# Reading a binder interface on a BolA/IbaG family protein

## The face the binder covers

The binder covers a mostly polar, positively charged face of its target, where a helical stretch lies beside a group of strands. The target is a BolA/IbaG family protein from Gammaproteobacteria, a family linked to iron-sulfur metabolism. The binder is an antibody Fv: a heavy chain (HC) and a light chain (LC).

Structures and outcomes alike are computed, not measured: each effect comes from comparing the modelled interface of a mutant with that of the incumbent, the best design so far.

Target: MDLAQLEAEMRSVLDAETVELQQDGNRLTVRVIAACFVGLNRVKRQQKVYAFLNDFIADGTLHAVSIKALAPEESI

Starting design: VH: QVKLVQSGAEVKKPGASVKVSCKASGYIFDDYALAWVRQAPGQGLEWIGEILPPFGIINYAQKFQGRATMTADTSTSTVYMELSSLRSEDTAVYYCARYEDDNDGMGVWGQGTTVTVSS VL: DIQMTQSPSSLSASVGDRVTITCQASQDVYSNLNWYQQKPGKAPKLLIYYTSNLASGVPSRFSGSGSGTDYTFTISSLQPEDIATYYCQQSFGLPETFGGGTKVEIK

Predicted structure:
């Protein structure tokens, strides 16, 4: 799994102002700040991010994913 | 009124399995993630894992990987957590909790289920 | 795993005192830090989420602050009903982890 390529894809597709990926073996933490999250609840935001990760989960590259998806006004 | 109601206390022997239920009411079940958290007697809180019912996504703490199994039944708005190969150190109160819809805090908690593992 | 070191493990204070509890994460949690109150025999109750936001219905005497690895929880004027154990919890990484707890008593 190429983290730089994944970050670039997420940034482009989500039009995100922040994308930070941290991988620890088969665990991934994703922090994303983007306007597309405005008006979405936590589960719907996570669904948008999981769309980039489904293949890695299915092939066993990732076993667990933490997603922190924020609207720009929610970052303190 | 949002509520999480858990199944009753269990007494098990080492090596057995236990399955705890958590029935949700008062909200749209598929819009929220749930967690399982346990507390051994006189000890702090330990996160076991979380389940996102509409996606079938489940994250386990590595410590419980292979022993814990979480499932959801959307038709009854019920989440289950099964823990296998029980040991005395699994004696604890097991809580289900619902994450908030706009933050990562666990804002609604079940009453807890006491699981006692003794020989 | 992200370890959460909570201090002190217990404290005793008078009604009206300012109480401060600290929580240190083993790595940056990017303000994904929550605080819970637990009374004996009860489930935990969320007080503060994302470092400083009060959960619904929580009295304004409770507050939180911090960033990076260092976080603080404050009760501005301790009340008798605040006797409880308080836990910090990080929600940034998996597994989510709790501090060891701080037992607050009235002296």
């Amino acid at each position: 799994m190429d983290l730089a390529q994944l970050e670039a894809e997420m940034r482009s597709v989500l039009d995100a102002e922040t994308v930070e990926l941290q991988q620890d073996g088969n665990r991934l933490t994703v922090r994303v700040i983007a306007a597309c999250f405005v008006g979405l609840n936590r589960v719907k935001r996570q669904q948008k991010v999981y769309a980039f990760l489904n293949d890695f989960i299915a092939d066993g590259t990732l076993h667990a994913v933490s997603i922190k998806a924020l609207a720009p006004e929610e970052s303190i | 009124q949002v509520k999480l109601v858990q199944s009753g206390a269990e007494v098990k022997k080492p090596g057995a399995s236990v399955k705890v239920s958590c029935k949700a009411s008062g909200y749209i079940f598929d819009d929220y993630a749930l967690a399982w958290v346990r507390q051994a007697p006189g000890q702090g809180l330990e996160w076991i894992g979380e389940i996102l019912p509409p996606f079938g996504i489940i994250n386990y703490a590595q410590k419980f990987q292979g022993r814990a199994t979480m499932t959801a039944d959307t038709s009854t708005s019920t989440v289950y957590m099964e823990l296998s190969s029980l040991r005395s150190e699994d004696t604890a109160v097991y809580y289900c909790a619902r994450y908030e819809d706009d933050n990562d805090g666990m804002g609604v908690w079940g009453q807890g289920t006491t699981v006692t593992v003794s020989s | 795993d992200i370890q959460m070191t909570q201090s002190p493990s217990s404290l005793s204070a008078s009604v009206g005192d300012r109480v401060t509890i600290t929580c240190q994460a083993s790595q940056d949690v990017y303000s994904n830090l929550n605080w819970y109150q637990q009374k004996p025999g009860k489930a935990p109750k969320l007080l503060i989420y994302y470092t400083s936001n009060l959960a619904s219905g929580v009295p304004s005497r409770f507050s939180g602050s911090g960033s990076g690895t260092d976080y603080t929880f404050t009760i501005s004027s301790l009340q008798p009903e605040d006797i409880a154990t308080y836990y910090c919890q990080q929600s940034f990484g998996l597994p989510e982890t709790f501090g060891g707890g701080t037992k607050v008593e009235i002296k």

Numbering runs sequentially along each chain, not by an antibody scheme.

In the starting model, HC mostly covers the target's helix. HC E50 and HC D104 form salt bridges with target R42, and D104 also pairs with target K68. HC L52, F55 and I57 pack on Q46, V43, Q47 and Y50 of the target. LC lies over the strands, where LC F92 and LC L94 reach target residues between Q22 and K68. LC D1 pairs with target R27.

## CDR-L1 and CDR-L3 over the strands, with HC neighbours

Q: How does the double mutant HC N59L, LC F92L affect predicted binding to the target?

A: Predicted binding suffers, and the incumbent stays. HC N59 packs on target A64, and its side chain H-bonds to the backbone of V65. LC F92 packs on Q22, T29 and K68. Leucine cannot make N59's H-bond and has no aromatic ring to replace F92's, so either mutation may contribute. The mutant's interface is not modelled reliably enough to read new contacts.

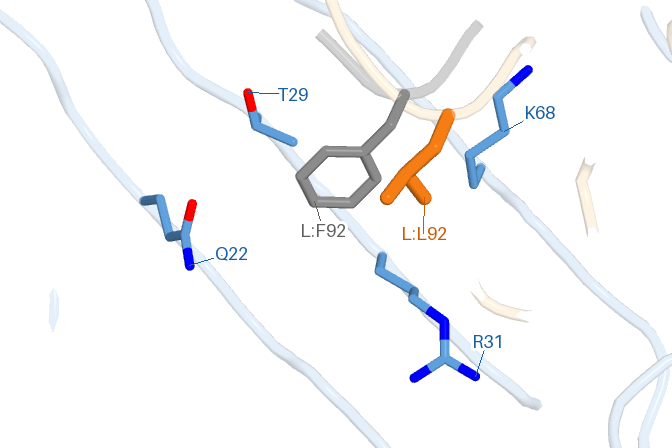
LC F92L, with the old side chain in gray, the new one in orange and target residues Q22, T29, R31 and K68 in blue. In every panel, a dashed line is a polar contact in that particular model; the description keeps to bonds found in a majority of the models.

Q: What do HC Y32S and LC G93F, made together, do to the predicted affinity?

A: Predicted affinity decreases by a large margin, so neither mutation is kept. HC Y32, in CDR-H1, only grazes target V43, while LC G93, in CDR-L3, lies close to T29 and S66. A likely reason is size: phenylalanine brings a bulky ring to a place where glycine has no side chain. The pair leaves the two effects unseparated, and the mutant's pose is too uncertain to settle it.

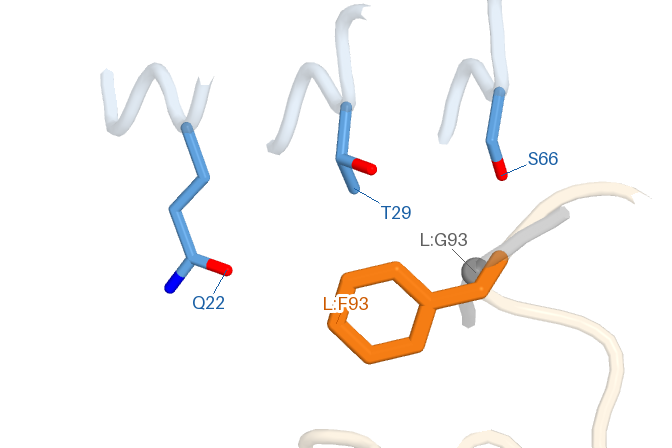
LC G93F, with target residues Q22, T29 and S66.

Q: Is LC Y30M an upgrade over the incumbent for predicted binding?

A: No, it is a predicted downgrade, and Y30 stays. This CDR-L1 tyrosine packs on target R31. Methionine is also sizeable but lacks the aromatic ring, which probably suits the arginine's flat, charged end better. The model does not place the mutant firmly enough to show what M30 touches.

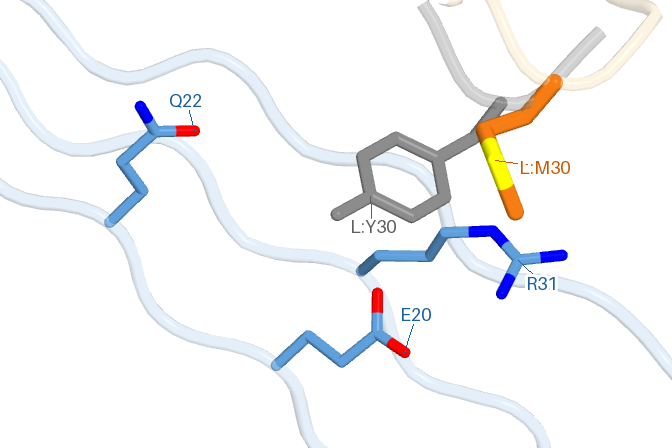
LC Y30M, with target residues E20, Q22 and R31.

Q: How does LC F92E affect predicted binding to the target?

A: Predicted binding is essentially unaltered, and the incumbent keeps F92. The phenylalanine's packing on target Q22, T29 and K68 disappears, and E92 forms a salt bridge with R31 instead. The backbone H-bond from position 92 to S66 survives. The new charge pair plausibly offsets the lost packing.

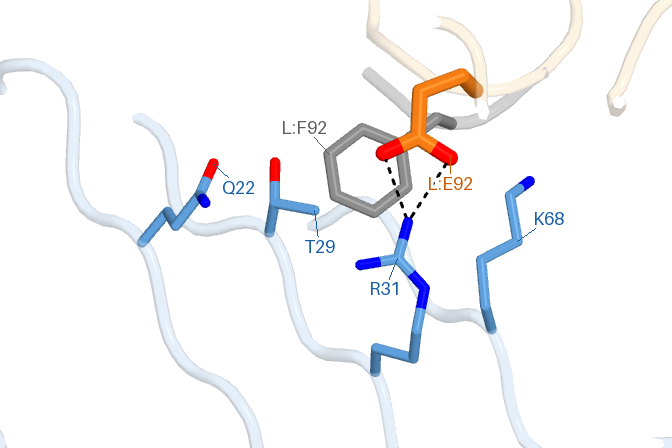
LC F92E, with target residues Q22, T29, R31 and K68.

## CDR-H1 and CDR-L3

Q: What does HC I28T do to the predicted affinity?

A: Predicted affinity increases, and T28 joins the incumbent. Position 28, in CDR-H1, has no steady contact with the target before or after the mutation. The contacts therefore do not explain the gain. Threonine is more polar than isoleucine, but whether that matters here is left open.

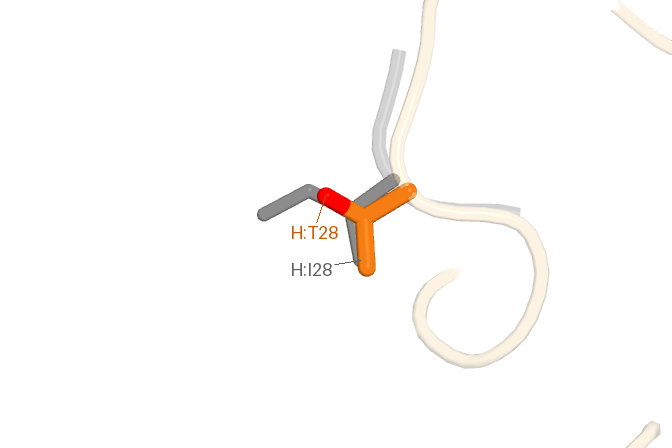
HC I28T, with no target residue close enough to be drawn.

Q: Is LC P95Q an upgrade over the incumbent for predicted binding?

A: No, it is a predicted downgrade, and P95 stays. The proline, in CDR-L3, merely brushes target R27, and Q95 has no steady contact. The larger change is a shift of the whole pose. HC N59 loses its packing on A64 and its H-bond to the backbone of V65, gaining one to S66. HC D101 trades its backbone pairing with R42 for an H-bond to N41, and HC A33 now packs on R42. Proline is more rigid than glutamine, so losing it may loosen the loop.

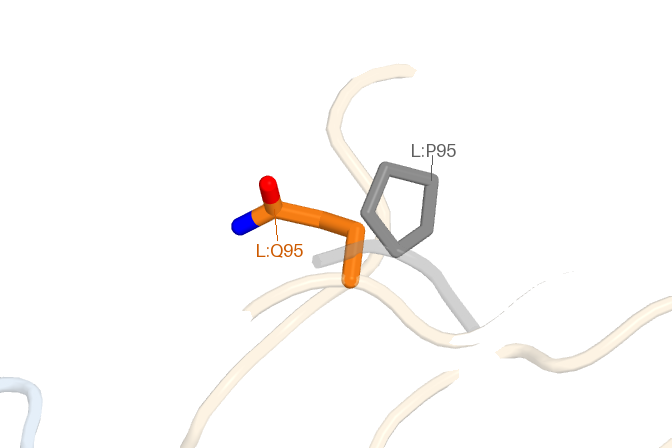
LC P95Q, with the old binder laid onto the new pose and no target residue close enough to be drawn.

Q: How does the double mutant LC F92W, LC L94K affect predicted binding to the target?

A: Predicted binding improves, and the incumbent takes both mutations. F92 packs on target Q22 and T29; W92 packs on T29, R31 and K68, and keeps the backbone H-bond to S66. K94 still packs on V65 and S66 but loses contact with A64 and the backbone H-bond to R27, and it brings a positive charge near R42. The tryptophan's larger aromatic surface is the likelier source of the gain, though the pair does not prove it. Some contacts elsewhere are lost, including LC Y30's packing on R31.

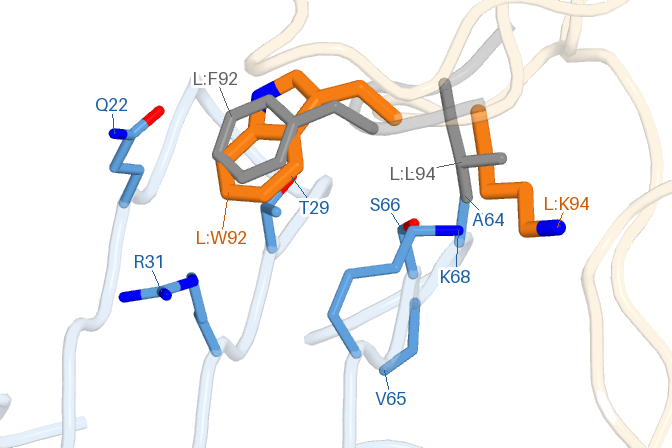
LC F92W and LC L94K, with target residues Q22, T29, R31, A64, V65, S66 and K68.

Q: What do HC Y32F and LC S91N, made together, do to the predicted affinity?

A: Predicted affinity decreases, and the incumbent is unchanged. HC F32 grazes target V43 just as Y32 does, and the backbone of LC residue 91 still H-bonds to K68. The listed contacts thus give no reason for the loss. Y32F removes a hydroxyl and S91N adds bulk, but the pair cannot show which one costs more.

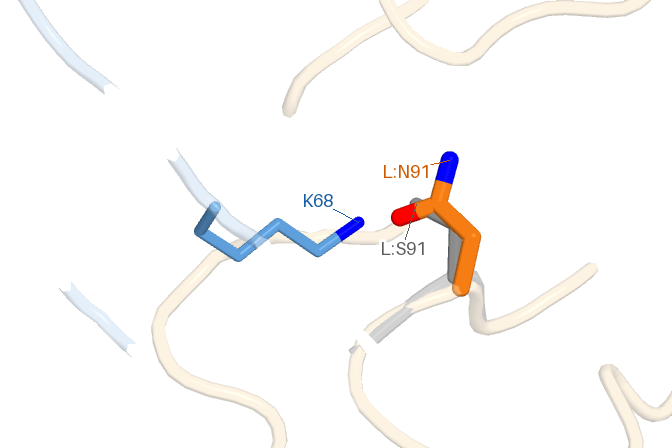
LC S91N, with target residue K68.

## CDR-H2, CDR-H3 and CDR-L1 around Y50, R42 and K68

Q: Is the double mutant HC N59R, HC Y99V an upgrade over the incumbent for predicted binding?

A: No, it is a large predicted downgrade, and both original residues stay. In the incumbent, HC N59 H-bonds to target Y50 and, through its side chain, to the backbone of V65. HC Y99, in CDR-H3, packs on R42. Arginine is much longer than asparagine, and valine gives R42 no aromatic ring, so either swap could hurt. No dependable pose shows how the mutant sits.

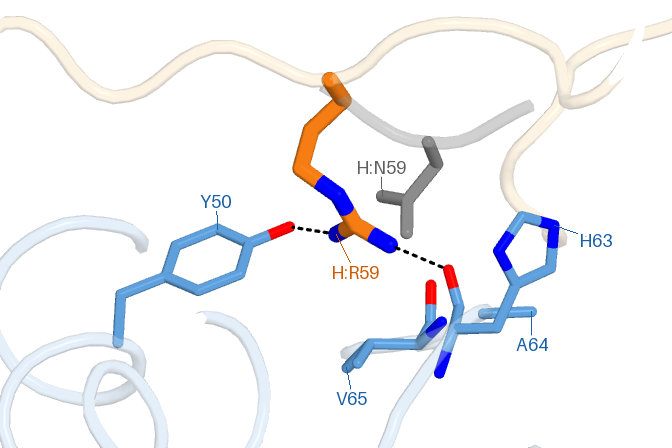
HC N59R, with target residues Y50, H63, A64 and V65.

Q: How does LC N32Y affect predicted binding to the target?

A: Predicted binding improves by a large margin, and Y32 joins the incumbent. N32, in CDR-L1, is only at the fringe of target K68, whereas Y32 packs against it. The probable reason is that an aromatic ring offers a broad surface to the lysine's long chain and positive charge. As a single mutation, N32Y earns the whole predicted gain.

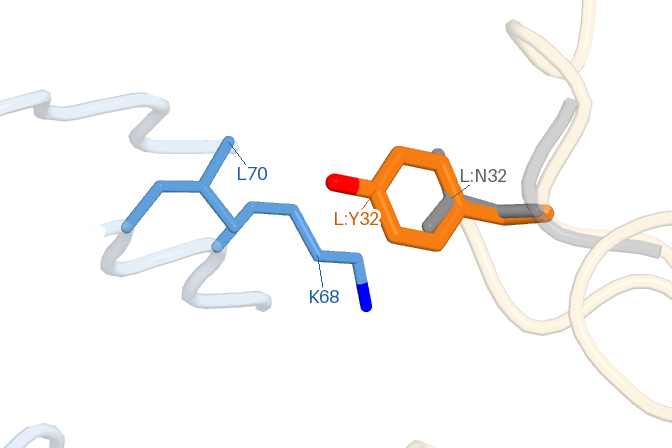
LC N32Y, with target residues K68 and L70.

Q: What do LC Y30G and LC Y32E, made together, do to the predicted affinity?

A: Predicted affinity decreases by a large margin, so both tyrosines stay. E32 packs on target K68 and forms a salt bridge with it, while G30 loses Y30's light contact with Q22. HC E50 gains a salt bridge with R42, but LC W92 loses its packing on T29 and R31. The new charge pairs evidently do not make up for what is lost, perhaps because two aromatic rings go at once. The shares of the two mutations remain unknown.

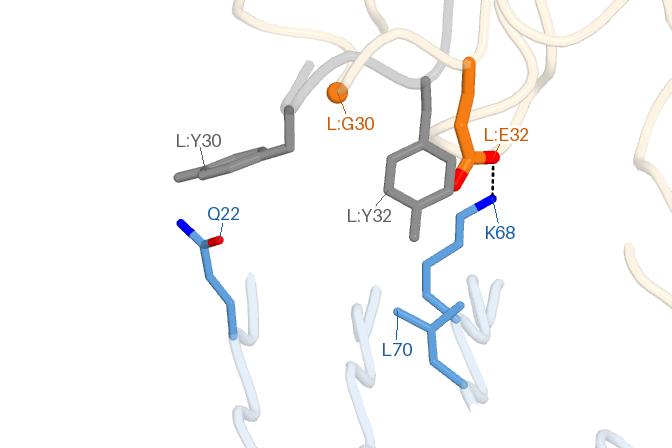
LC Y32E and LC Y30G, with target residues Q22, K68 and L70.

Q: Is the double mutant HC N59D, LC P95D an upgrade over the incumbent for predicted binding?

A: No, it is a large predicted downgrade, and the incumbent keeps N59 and P95. N59 H-bonds to target Y50 and to the backbone of V65, and P95 sits at the edge of R27. Aspartate is close to asparagine in size but carries a negative charge, which may disturb the H-bonds at 59. With two changes and no reliable pose, that remains a guess.

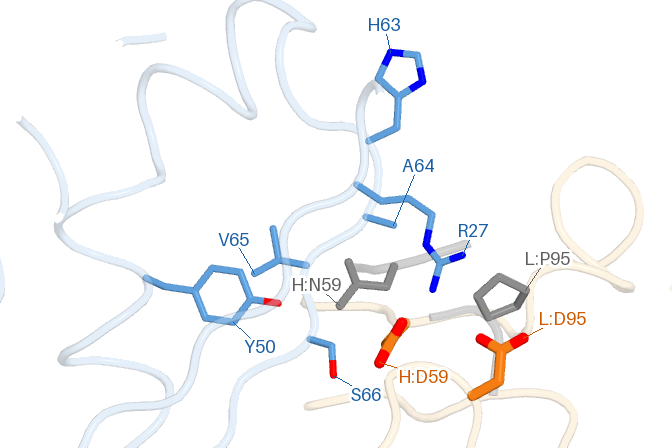
HC N59D and LC P95D, with target residues R27, Y50, H63, A64, V65 and S66.

Q: How does the double mutant HC I57L, HC Y99M affect predicted binding to the target?

A: Predicted binding suffers, and neither mutation is carried forward. HC L57 packs on target Y50 just as I57 does. HC M99, however, has no steady contact, so Y99's packing on R42 is gone. HC D101 swaps its backbone pairing with R42 for another H-bond to that residue's backbone and packs on N41. The lost aromatic contact at 99 is the more visible cost, though the pair does not isolate it.

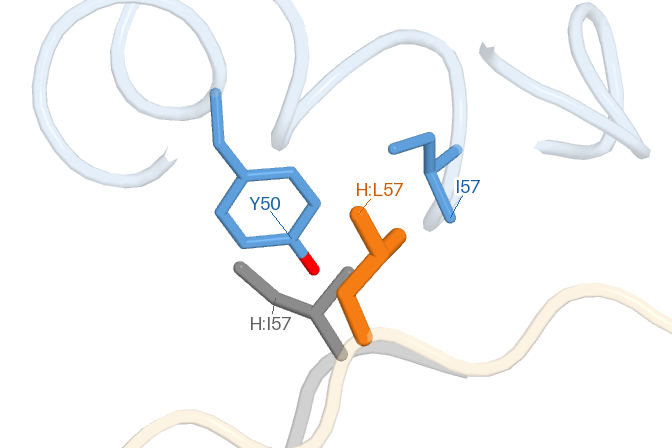
HC I57L, with target residues Y50 and I57.

Q: What does LC Y32D do to the predicted affinity?

A: Predicted affinity decreases by a large margin, and Y32 stays. D32 forms a salt bridge with target K68 but no longer packs on it. Aspartate is small and has no ring, so the charge pair probably cannot replace the tyrosine's broad contact. Here the loss belongs to position 32 alone.

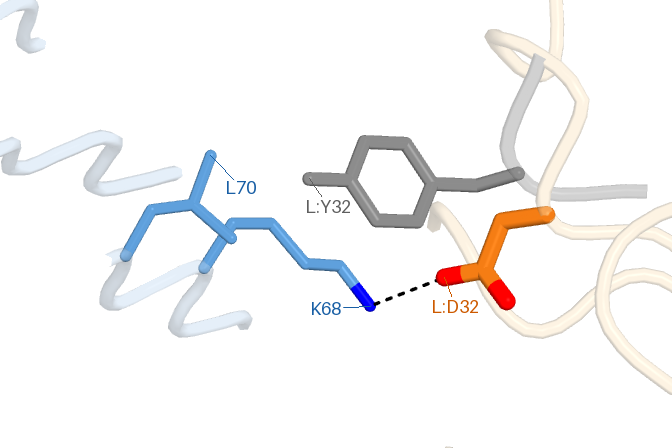
LC Y32D, with target residues K68 and L70.

## CDR-H2, CDR-H3 and CDR-L3 between the helix and the strands

Q: Is the double mutant HC I57L, LC G93A an upgrade over the incumbent for predicted binding?

A: Yes, it is a predicted upgrade, and the incumbent takes both mutations. L57 keeps the packing on target Y50, and A93 stays as close to T29 and S66 as glycine was. Nearby, HC P53 now packs on V43 and makes a backbone H-bond to Q47, HC N59 packs on A64, and HC F55 lets go of Q47. Both substitutions are small and nonpolar, which may let the loops settle without a clash. The credit stays shared.

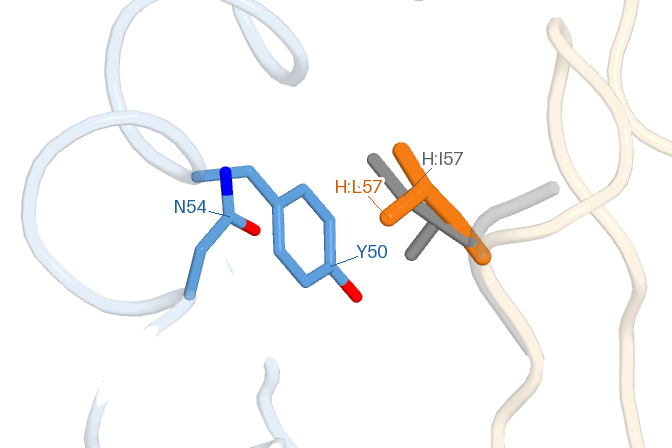
HC I57L, with target residues Y50 and N54.

Q: How does LC S91H affect predicted binding to the target?

A: Predicted binding suffers, and S91 stays. The backbone H-bond from position 91 to target K68 is intact, and LC K94 no longer crowds K68 with its like charge, which ought to help if anything. The contacts do not account for the loss. Histidine's greater bulk is a possible cause.

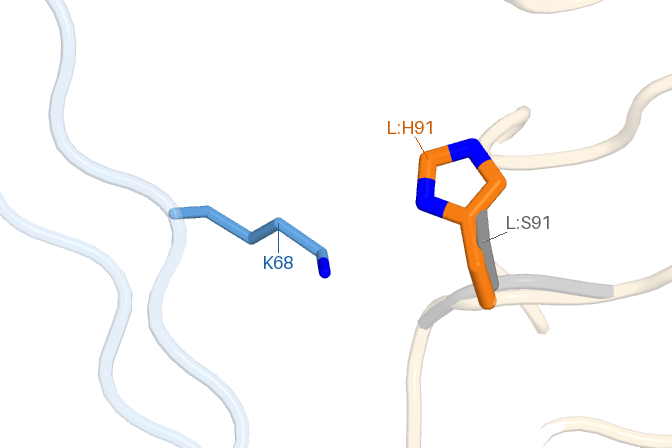
LC S91H, with target residue K68.

Q: What does HC Y99W do to the predicted affinity?

A: Predicted affinity decreases by a large margin, and Y99 stays. W99 still packs on target R42, so aromatic contact alone is not enough. HC D101 loses its backbone pairing with R42, and HC P53 loses both V43 and Q47. HC D31 gains contact with N41, and HC F55 regains Q47. The larger ring probably does not fit without displacing its neighbours.

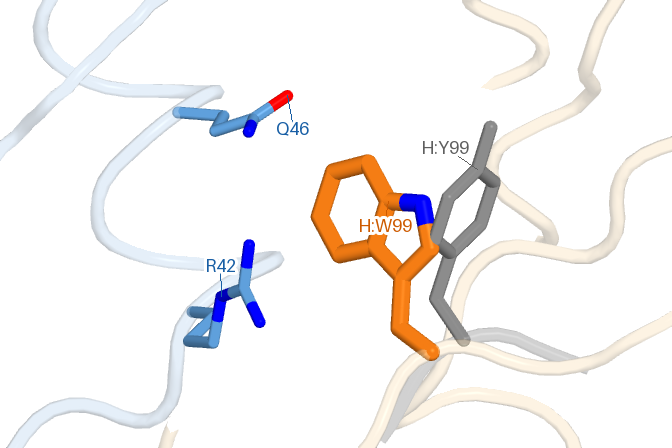
HC Y99W, with target residues R42 and Q46.

Q: Is LC S91N an upgrade over the incumbent for predicted binding?

A: No, it is a predicted downgrade, and S91 stays. The backbone H-bond to target K68 again survives, but HC P53 loses V43 and Q47, and HC D101 loses its backbone pairing with R42. HC D31 and HC F55 gain contacts with N41 and Q47. Asparagine is larger than serine, which may be what disturbs the fit. Tested alone here, S91N could also account for some of the earlier loss alongside HC Y32F.

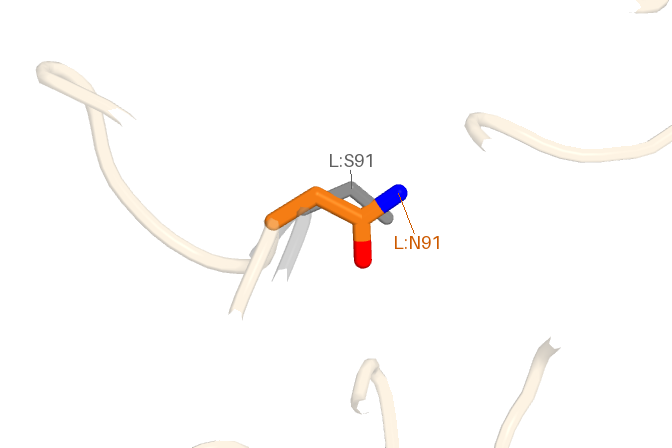
LC S91N, with no target residue close enough to be drawn.

## What this target wants from a binder

The overall best design carries HC I28T and I57L with LC N32Y, F92W, G93A and L94K. It is predicted to bind far better than the starting design.

Final design: VH: QVKLVQSGAEVKKPGASVKVSCKASGYTFDDYALAWVRQAPGQGLEWIGEILPPFGLINYAQKFQGRATMTADTSTSTVYMELSSLRSEDTAVYYCARYEDDNDGMGVWGQGTTVTVSS VL: DIQMTQSPSSLSASVGDRVTITCQASQDVYSYLNWYQQKPGKAPKLLIYYTSNLASGVPSRFSGSGSGTDYTFTISSLQPEDIATYYCQQSWAKPETFGGGTKVEIK

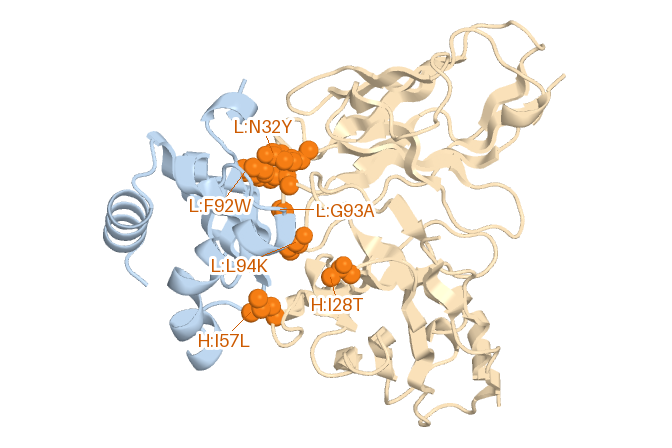
The whole final complex, with the target in pale blue, the binder in pale orange and the side chains that differ from the start as orange spheres.

The predictions favor aromatic side chains against the target's positively charged strands. At LC 32, tyrosine on K68 is the clearest lesson: asparagine and aspartate both do worse in single comparisons, and glutamate fails alongside Y30G. At LC 92, a large aromatic looks best, although tryptophan arrives with L94K, and glutamate merely matches phenylalanine. Tyrosine is also preferred at LC 30. A salt bridge to K68 or R31 is no sure substitute for a ring.

On the helix side, HC Y99 suits R42, and even tryptophan is predicted to be much worse. HC 57 wants a nonpolar residue against Y50, with leucine at least tolerated. HC N59 links Y50 to the backbone of V65; leucine, arginine and aspartate all fail there, though always with a second mutation.

In CDR-L3, keep position 91 small, since both asparagine and histidine lose. Keep 93 small too, though the evidence comes from pairs. Proline is favored at 95. LC K94 deserves caution: it sits near R42 and K68, which share its charge, and its own effect is never isolated. The gain from HC I28T is a reminder that a predicted improvement can come without any visible contact.